Designing an antibody Fv against a DUF4907 domain-containing protein

The surface this antibody covers on its target, a DUF4907 domain-containing protein from Bacteroidota, includes a strand rich in isoleucine and lysine, the loop that follows it, and a second loop flanked by helices. All structures and binding effects described here are predicted by computation, and none has been measured in a laboratory.

Target sequence: MKQQTLFFIILIVTSTSIFKLYNNTNHNYSLKTFKVNNGWGYSIYKKEKLIIKQEIIPSIQSKRSFTTEKEAVVIAKLMIEKLKNNKIPSISYKELQLNGINL

Starting design: VH: EVQLVQSGAEVKKPGSSVKVSCKASGGSFESVLISWVRQAPGQGLEWMGGIFPVLGITNYAQKFQGRVTITADESTSTAYMELSSLRSEDTAVYYCARLSLNISKNPAPSWGQGTLVTVSS VL: NFMLTQPHSVSESPGKTVTISCTRSSGDIREQFVYWYQQRPGSAPTTVIYRGTNRPSGVPDRFSGSIDSSSNSASLTISGLKTEDEADYYCQSWDSDAEQWVFGGGTKLTVL

Predicted structure:
């Protein structure tokens, strides 16, 4: 288990509620994905200021990037949801499993 | 390697407050967490709270809720821990620790040198 | 909320191998990374293992970390013991439900 999992929170919302939350609070947040050697990473910005850059999958033993861009986006959005709720930004191993990340 | 330099030792009276600083050199506060940990004489390590400095998001151990305030100044790469209503049992060495969320840079947590706070009448 | 339990003390002779355990009381040890810190008398802690099994630069390869899911524990193993390894050792993890760091109680290693 990695120290990065310090920021573990699970937030599950219906698709309609996610859209409303995204529109109301994500006004100031954006994400970008990028290619990293054999996979994908993500960056999170608030008002164009970089606040989180993640080049590897958090909370797993191997030093491995996300297999697909979709996986990176899913986890980046979960991270943004935590930030919107004033939570320490962390992703646990269980959250990776629940969001279908290839581990 | 990022170095964390803490403010100097302090002697305080019961009922007063102390504010300890922790300056990071050789690194930024993006993708970084700062934690505060104390150690009373002869005792183990005790977590007090932490901060995500770039957004000022904090969390505190329940034992210290209401007495501890953790802040950060991103422009100076400095975190602060303030403990109020000091008692003799608050006599301890106070440490800051820095964890990078982006482990491709500075992968291991770094520790400050510690700040001794002595609370006596 | 979980606790991390370490033996209070361990001892072993120079040149030998010691293993310090860190057992998680509830939930899966793999849920969160385990970190190991060395603290020599009068000094700040230093990280000897991060993310369960990784050594920082400058930490000798005779230090190793492992995870055993069957016993729900992490272990720090120090081979080729030297007198300079005499220190207190702490394991640490994150409790996501309580949103706090959790330290083990510490293990005093004596090299006899």
């Amino acid at each position: 288990m990695k120290q990065q999992t310090l920021f573990f929170i699970i937030l599950i919302v219906t698709s309609t509620s996610i859209f409303k939350l995204y529109n109301n609070t994500n006004h100031n947040y954006s994400l970008k994905t990028f290619k990293v050697n054999n996979g994908w990473g993500y960056s999170i910005y608030k008002k164009e200021k970089l606040i989180i850059k993640q080049e590897i999958i958090p909370s797993i033993q191997s030093k491995r990037s996300f297999t697909t861009e979709k996986e990176a986006v899913v986890i980046a959005k979960l991270m943004i949801e935590k930030l919107k709720n004033n939570k320490i930004p962390s992703i646990s191993y269980k959250e990776l499993q629940l969001n279908g990340i290839n581990l | 390697e990022v170095q964390l330099v803490q403010s100097g030792a302090e002697v305080k009276k019961p009922g007063s407050s102390v504010k300890v600083s922790c300056k990071a050199s050789g690194g930024s506060f993006e993708s970084v967490l700062i934690s505060w940990v104390r150690q009373a004489p002869g005792q183990g390590l005790e977590w007090m709270g932490g901060i995500f400095p770039v957004l000022g998001i904090t969390n505190y151990a329940q034992k210290f809720q209401g007495r501890v305030t953790i802040t950060a100044d991103e422009s100076t790469s400095t975190a602060y821990m303030e403990l109020s209503s000091l008692r003799s049992e608050d006599t301890a060495v106070y440490y800051c620790a820095r964890l990078s969320l982006n482990i491709s840079k500075n992968p291991a947590p770094s520790w400050g040198q510690g700040t001794l706070v002595t609370v006596s009448s | 909320n979980f606790m991390l339990t370490q033996p209070h003390s361990v001892s072993e002779s120079p040149g030998k191998t010691v293993t310090i355990s860190c057992t998680r009381s509830s939930g899966d040890i793999r849920e969160q990374f385990v970190y190991w810190y060395q603290q020599r008398p009068g000094s700040a802690p230093t990280t000897v293992i991060y993310r369960g099994t990784n050594r920082p630069s400058g930490v000798p390869d005779r230090f190793s970390g492992s995870i055993d899911s069957s016993s729900n524990s992490a272990s720090l193993t120090i081979s080729g013991l030297k007198t300079e390894d005499e220190a207190d050792y702490y394991c640490q993890s994150w409790d996501s439900d309580a949103e706090q760091w959790v330290f083990g109680g510490g293990t005093k290693l004596t090299v006899l």

H: and L: mark the antibody's heavy and light chains, and residues without a prefix belong to the target. Numbering runs sequentially along each chain. Each step mutates the working design, meaning the best so far, and is compared with it.

Step 1. Problem: What does H:p.Glu30Asp/L:p.Arg30Gly do in CDR-H1 and CDR-L1? Solution: The pair is predicted to be harmless but brings no gain, and is not kept. Before and after, H:30 only grazes Leu50 and Ile51, and L:30 only grazes Tyr93, so shortening them probably sacrifices little. The antibody shifts, and L:Trp94 gains a hydrogen bond to Ser90.

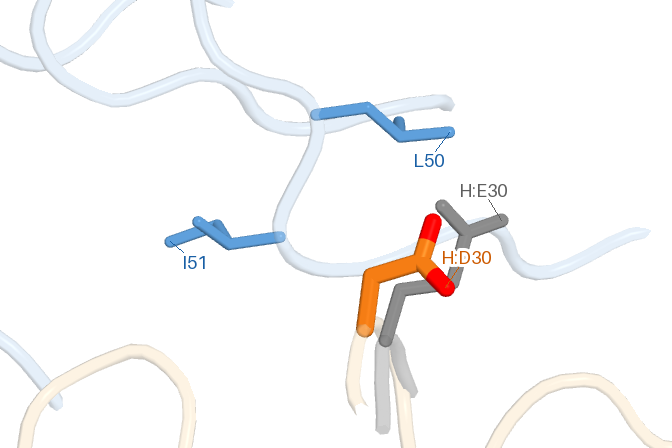
H:p.Glu30Asp is shown with the old side chain in gray, the new one in orange, and target residues Leu50 and Ile51 in blue. The close-ups each come from a single predicted structure, whose polar contacts are dashed; the text goes by what most predictions agree on, which may be fewer bonds.

Step 2. Problem: How does L:p.Thr53His fare in CDR-L2? Solution: It performs about the same in silico and is set aside. Histidine preserves threonine's hydrogen bond to Gln61 and also rests against that residue, so either polar side chain seems to serve. The antibody again shifts, bonding L:Trp94 to Ser90.

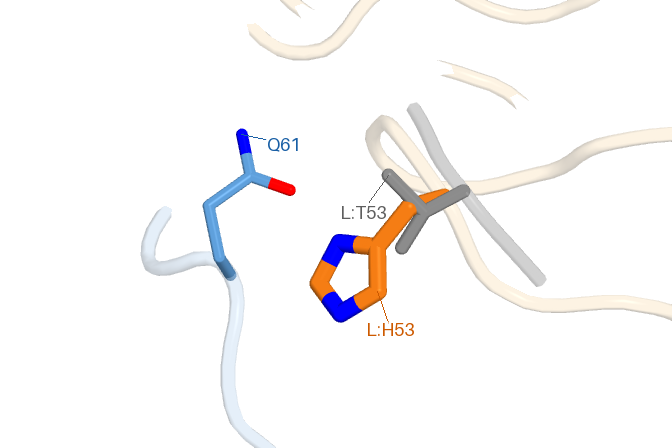
L:p.Thr53His is shown with target Gln61.

Step 3. Problem: What about the neighboring mutation, L:p.Asn54Glu? Solution: It is predicted to be helpful and enters the working design. Asparagine has no consistent target contact, whereas the longer glutamate just reaches Gln61 and the positively charged Lys63. As the antibody resettles, H:Ile57 meets Leu83, L:Glu31 meets Ser92, and L:Trp94 bonds to Ser90. That last bond brings no gain in steps 1 and 2, so the added reach or packing is the likelier explanation.

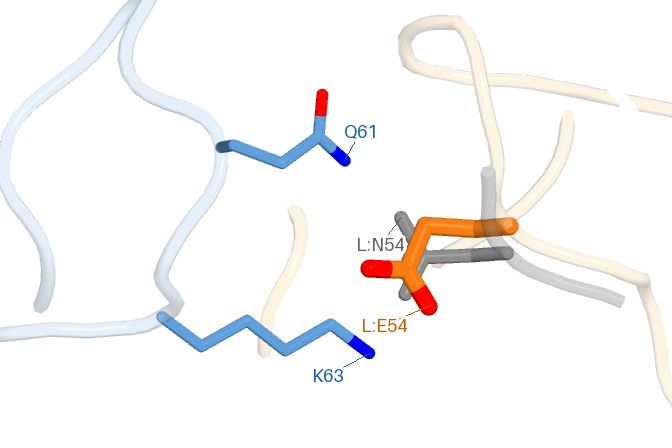
L:p.Asn54Glu is shown with target Gln61 and Lys63.

Step 4. Problem: What follows from shortening an acidic side chain in CDR-L1 with L:p.Glu31Asp? Solution: The predicted effect is neutral, and glutamate stays. Both residues make a backbone-to-backbone hydrogen bond with Tyr93. Aspartate gives up packing against Ser92 but bonds to the Lys94 backbone, plausibly an even trade.

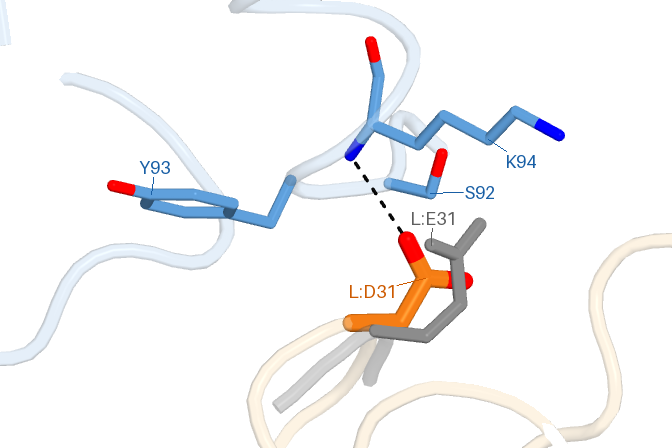
L:p.Glu31Asp is shown with target Ser92, Tyr93 and Lys94.

Step 5. Problem: What happens when H:p.Ser31Ala removes a hydroxyl from CDR-H1? Solution: The variant underperforms severely in silico and is dropped. Serine pairs its backbone with that of Ile51 and hydrogen-bonds to the Lys53 backbone, while alanine merely rests against Ile51. H:Leu101 and H:Ile103 gain backbone bonds to Lys53, but H:Leu33 and H:Leu101 leave Pro89. The hydroxyl may help position the heavy-chain loops along the strand.

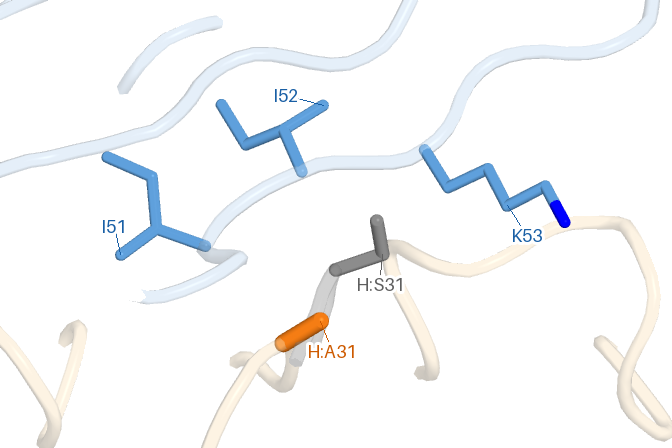
H:p.Ser31Ala is shown with target Ile51, Ile52 and Lys53.

Step 6. Problem: How does a larger side chain, H:p.Ser31Leu, do there? Solution: It is predicted to be very harmful, so serine remains. Leucine lies against Leu50, Ile51 and Ile52 but lacks serine's hydrogen bonds. Although L:Glu54 gains packing with Lys63, H:Phe52 loses Ile52 and Pro89, and H:Leu33 also loses Pro89. Local hydrophobic contact apparently cannot repay that disruption.

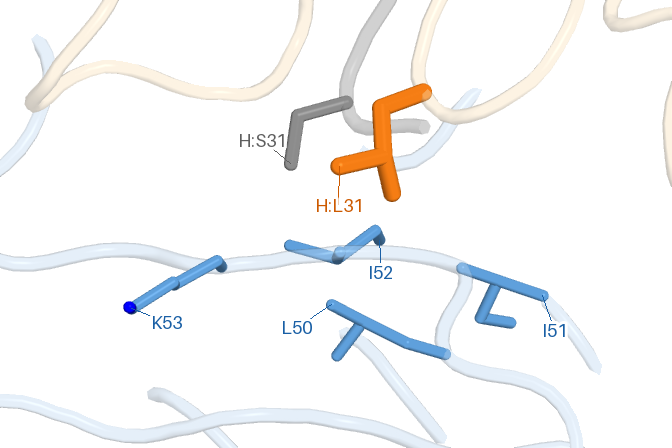
H:p.Ser31Leu is shown with target Leu50, Ile51, Ile52 and Lys53.

Step 7. Problem: What is the effect of H:p.Ile103Ser in CDR-H3? Solution: It outperforms the working design in silico and is carried forward. Isoleucine leans on Ile56, whereas serine pairs backbones with Lys53 and hydrogen-bonds to the main chain at Lys53 and Glu55. H:Leu101 also pairs with Lys53. Meanwhile H:Ser31 trades its earlier bonds for one to the Leu50 backbone plus packing against Ile51, and H:Leu33 leaves Ile88. A small polar residue seems to suit this exposed stretch of target backbone.

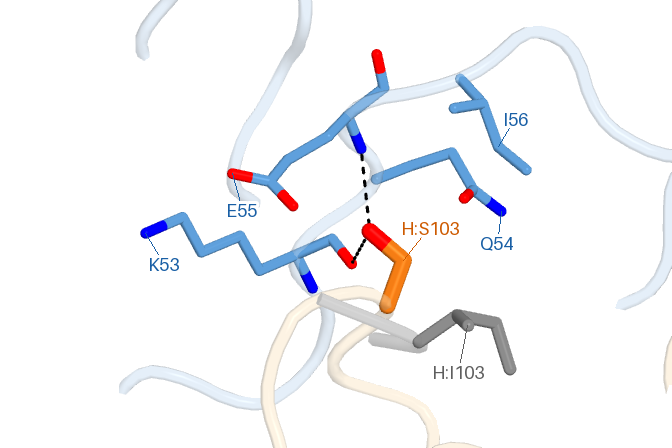
H:p.Ile103Ser is shown with target Lys53 through Ile56, the old binder overlaid on the new pose.

Step 8. Problem: What does L:p.Arg30Gly do alone in this background? Solution: It is predicted to be harmless, without benefit, and is not adopted. Arginine now rests against Tyr93, while glycine only skims Ser59, Gln61 and Tyr93. Elsewhere, H:Ile57 gains contact with Lys87, and L:Arg51 no longer crowds the like-charged Lys63, which may offset the loss.

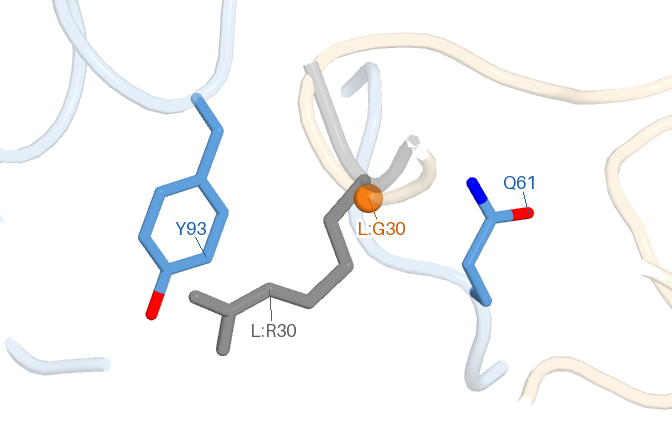
L:p.Arg30Gly is shown with target Gln61 and Tyr93.

Step 9. Problem: How does CDR-H3 respond to H:p.Ser103Pro? Solution: The mutation is predicted to be harmful and is rejected. Proline has neither a hydroxyl nor a backbone amide hydrogen, and the bonds to Lys53 and Glu55 vanish. It leans on Ile56 as isoleucine does, while H:Ser31 reverts to its earlier bonds. This suggests that hydrogen bonding matters more here than hydrophobic packing.

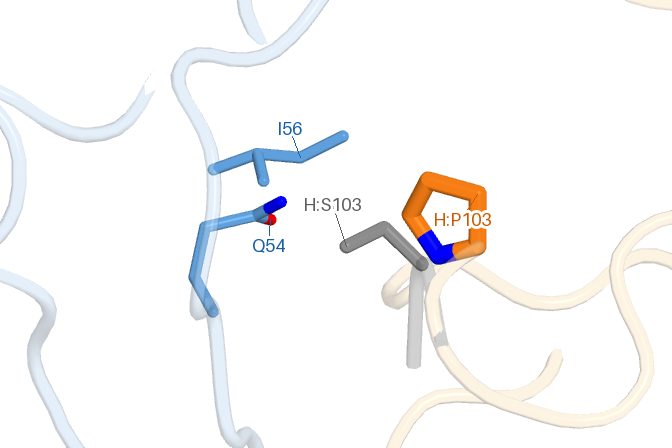
H:p.Ser103Pro is shown with target Gln54 and Ile56, the old binder overlaid on the new pose.

Step 10. Problem: What comes of H:p.Ser103Thr/L:p.Phe33Tyr, in CDR-H3 and CDR-L1? Solution: The pair outperforms the working design in silico, and both mutations are kept. Threonine retains serine's bonds, adds another to Glu55 and nestles against Gln54, while the H:Ser104 backbone also bonds to Glu55. Tyrosine keeps phenylalanine's contact with Pro58 and Ser59, loses Ile60, and hydrogen-bonds to the backbone of Ile57 and Ser59, as L:Glu31 loses its bond to Ser59. Both mutations add plausible interactions, but neither can be credited separately.

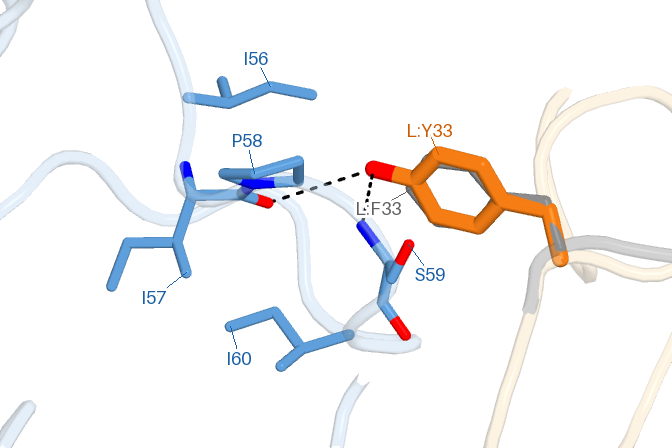
L:p.Phe33Tyr is shown with target Ile56 through Ile60.

Step 11. Problem: What does H:p.Phe52Arg do in CDR-H2? Solution: It underperforms by a wide margin in silico and is discarded. Phenylalanine sits against Ile51, Leu83 and Pro89, of which arginine keeps only Pro89. H:Leu33, H:Leu55 and H:Ile57 also lose Pro89, Leu83 and Lys87, respectively. A flexible, charged side chain is probably a poor substitute for an aromatic ring on this hydrophobic patch.

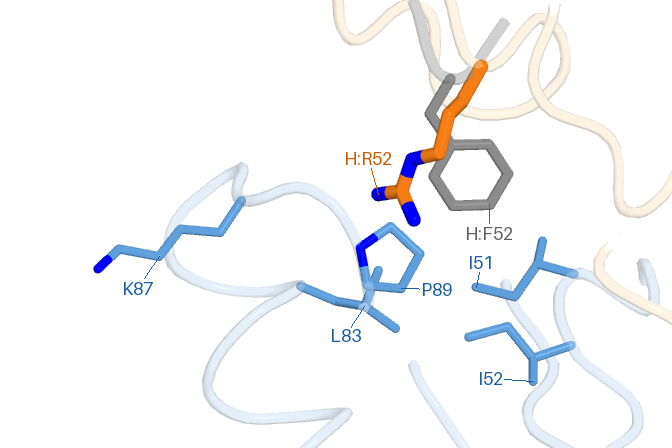
H:p.Phe52Arg is shown with target Ile51, Ile52, Leu83, Lys87 and Pro89.

Step 12. Problem: How does H:p.Ser31Thr/L:p.Glu31Asp fare in CDR-H1 and CDR-L1? Solution: It roughly ties in silico, leaving the working design unchanged. H:Ser31 by now simply contacts Ile51, and threonine keeps that contact and adds Leu50. Aspartate loses glutamate's bond and packing with Ser92 but holds Tyr93 and Lys94. Threonine's modest size and hydroxyl may explain its tolerance, though the background differs from that of steps 5 and 6.

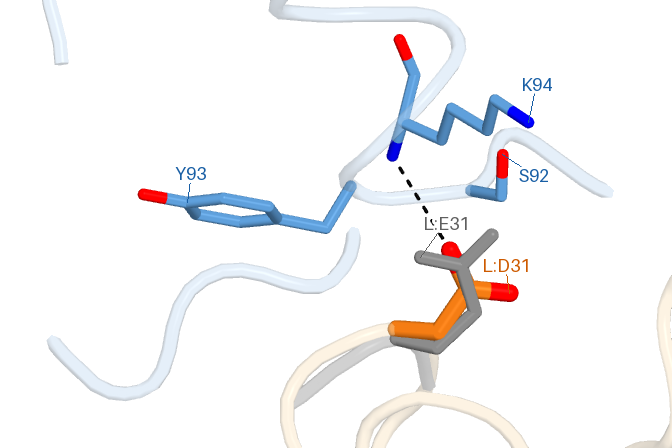
L:p.Glu31Asp is shown with target Ser92, Tyr93 and Lys94.

Step 13. Problem: What happens when H:p.Leu55Pro puts proline into CDR-H2? Solution: It is predicted to be harmless, though no better, and leucine stays. Leucine touches Tyr29, Lys46 and Leu83, while proline reaches only Lys46. H:Leu33 moves from Pro89 to Ile88 and H:Phe52 gains Ile52, but H:Asn59 loses Ile88 and H:Leu101 loses Pro89. The contacts do not clearly explain why these losses cost so little.

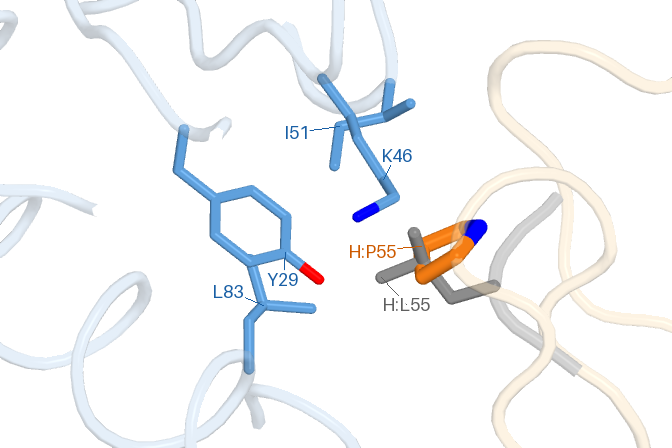
H:p.Leu55Pro is shown with target Tyr29, Lys46, Ile51 and Leu83.

Step 14. Problem: What results when L:p.Glu54Gln removes a charge from CDR-L2? Solution: The prediction is essentially unchanged, and glutamate is retained. Glutamate now lies against Lys63 and forms a salt bridge with it. Glutamine keeps only the packing, but L:Arg51 also ceases to crowd Lys63. Together with step 3, this suggests that length may matter more than charge at this position.

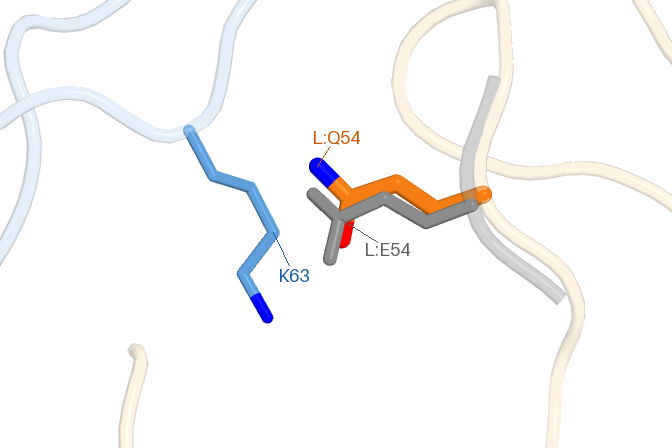
L:p.Glu54Gln is shown with target Lys63.

Step 15. Problem: How does altered branching, H:p.Leu33Ile, affect CDR-H1? Solution: It is neutral in silico and is not carried forward. Both isomers rest against Pro89, which appears to accept either hydrophobic shape.

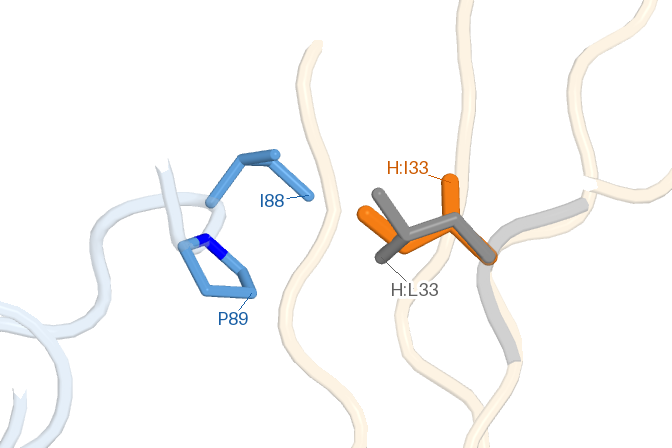
H:p.Leu33Ile is shown with target Ile88 and Pro89.

The best design overall is the one from step 10, which differs from the start by H:p.Ile103Thr/L:p.Phe33Tyr/L:p.Asn54Glu. It far outperforms the starting design in silico, and its interface is predicted with confidence.

Final design: VH: EVQLVQSGAEVKKPGSSVKVSCKASGGSFESVLISWVRQAPGQGLEWMGGIFPVLGITNYAQKFQGRVTITADESTSTAYMELSSLRSEDTAVYYCARLSLNTSKNPAPSWGQGTLVTVSS VL: NFMLTQPHSVSESPGKTVTISCTRSSGDIREQYVYWYQQRPGSAPTTVIYRGTERPSGVPDRFSGSIDSSSNSASLTISGLKTEDEADYYCQSWDSDAEQWVFGGGTKLTVL

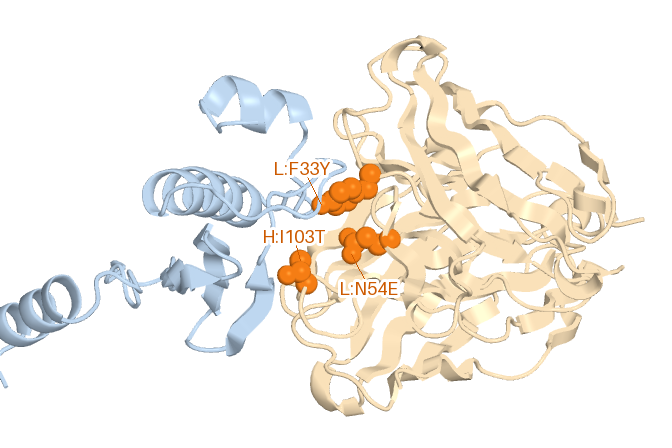
The whole final complex is shown with the target in pale blue, the binder in pale orange, and side chains that differ from the start as orange spheres.

Against this target, the predictions favor a binder that covers the hydrophobic patch and hydrogen-bonds to the exposed backbone beside it. For the patch formed by Ile51, Leu83 and Pro89, they favor phenylalanine at H:52, supported by leucine or isoleucine at H:33. Along the strand and into the next loop, they favor small hydroxyl-bearing residues: serine or threonine at H:31 beside Ile51, and at H:103 beside Lys53 and Glu55.

On the light chain, the predictions favor glutamate or glutamine at L:54, long enough to reach Lys63. Tyrosine at L:33 bonds to the backbone of Ile57 and Ser59, although its support comes only in combination with H:Thr103. Positions H:30, H:55, L:30, L:31 and L:53 tolerate the substitutions tried. The predictions argue against arginine at H:52, alanine or leucine at H:31, and isoleucine or proline at H:103.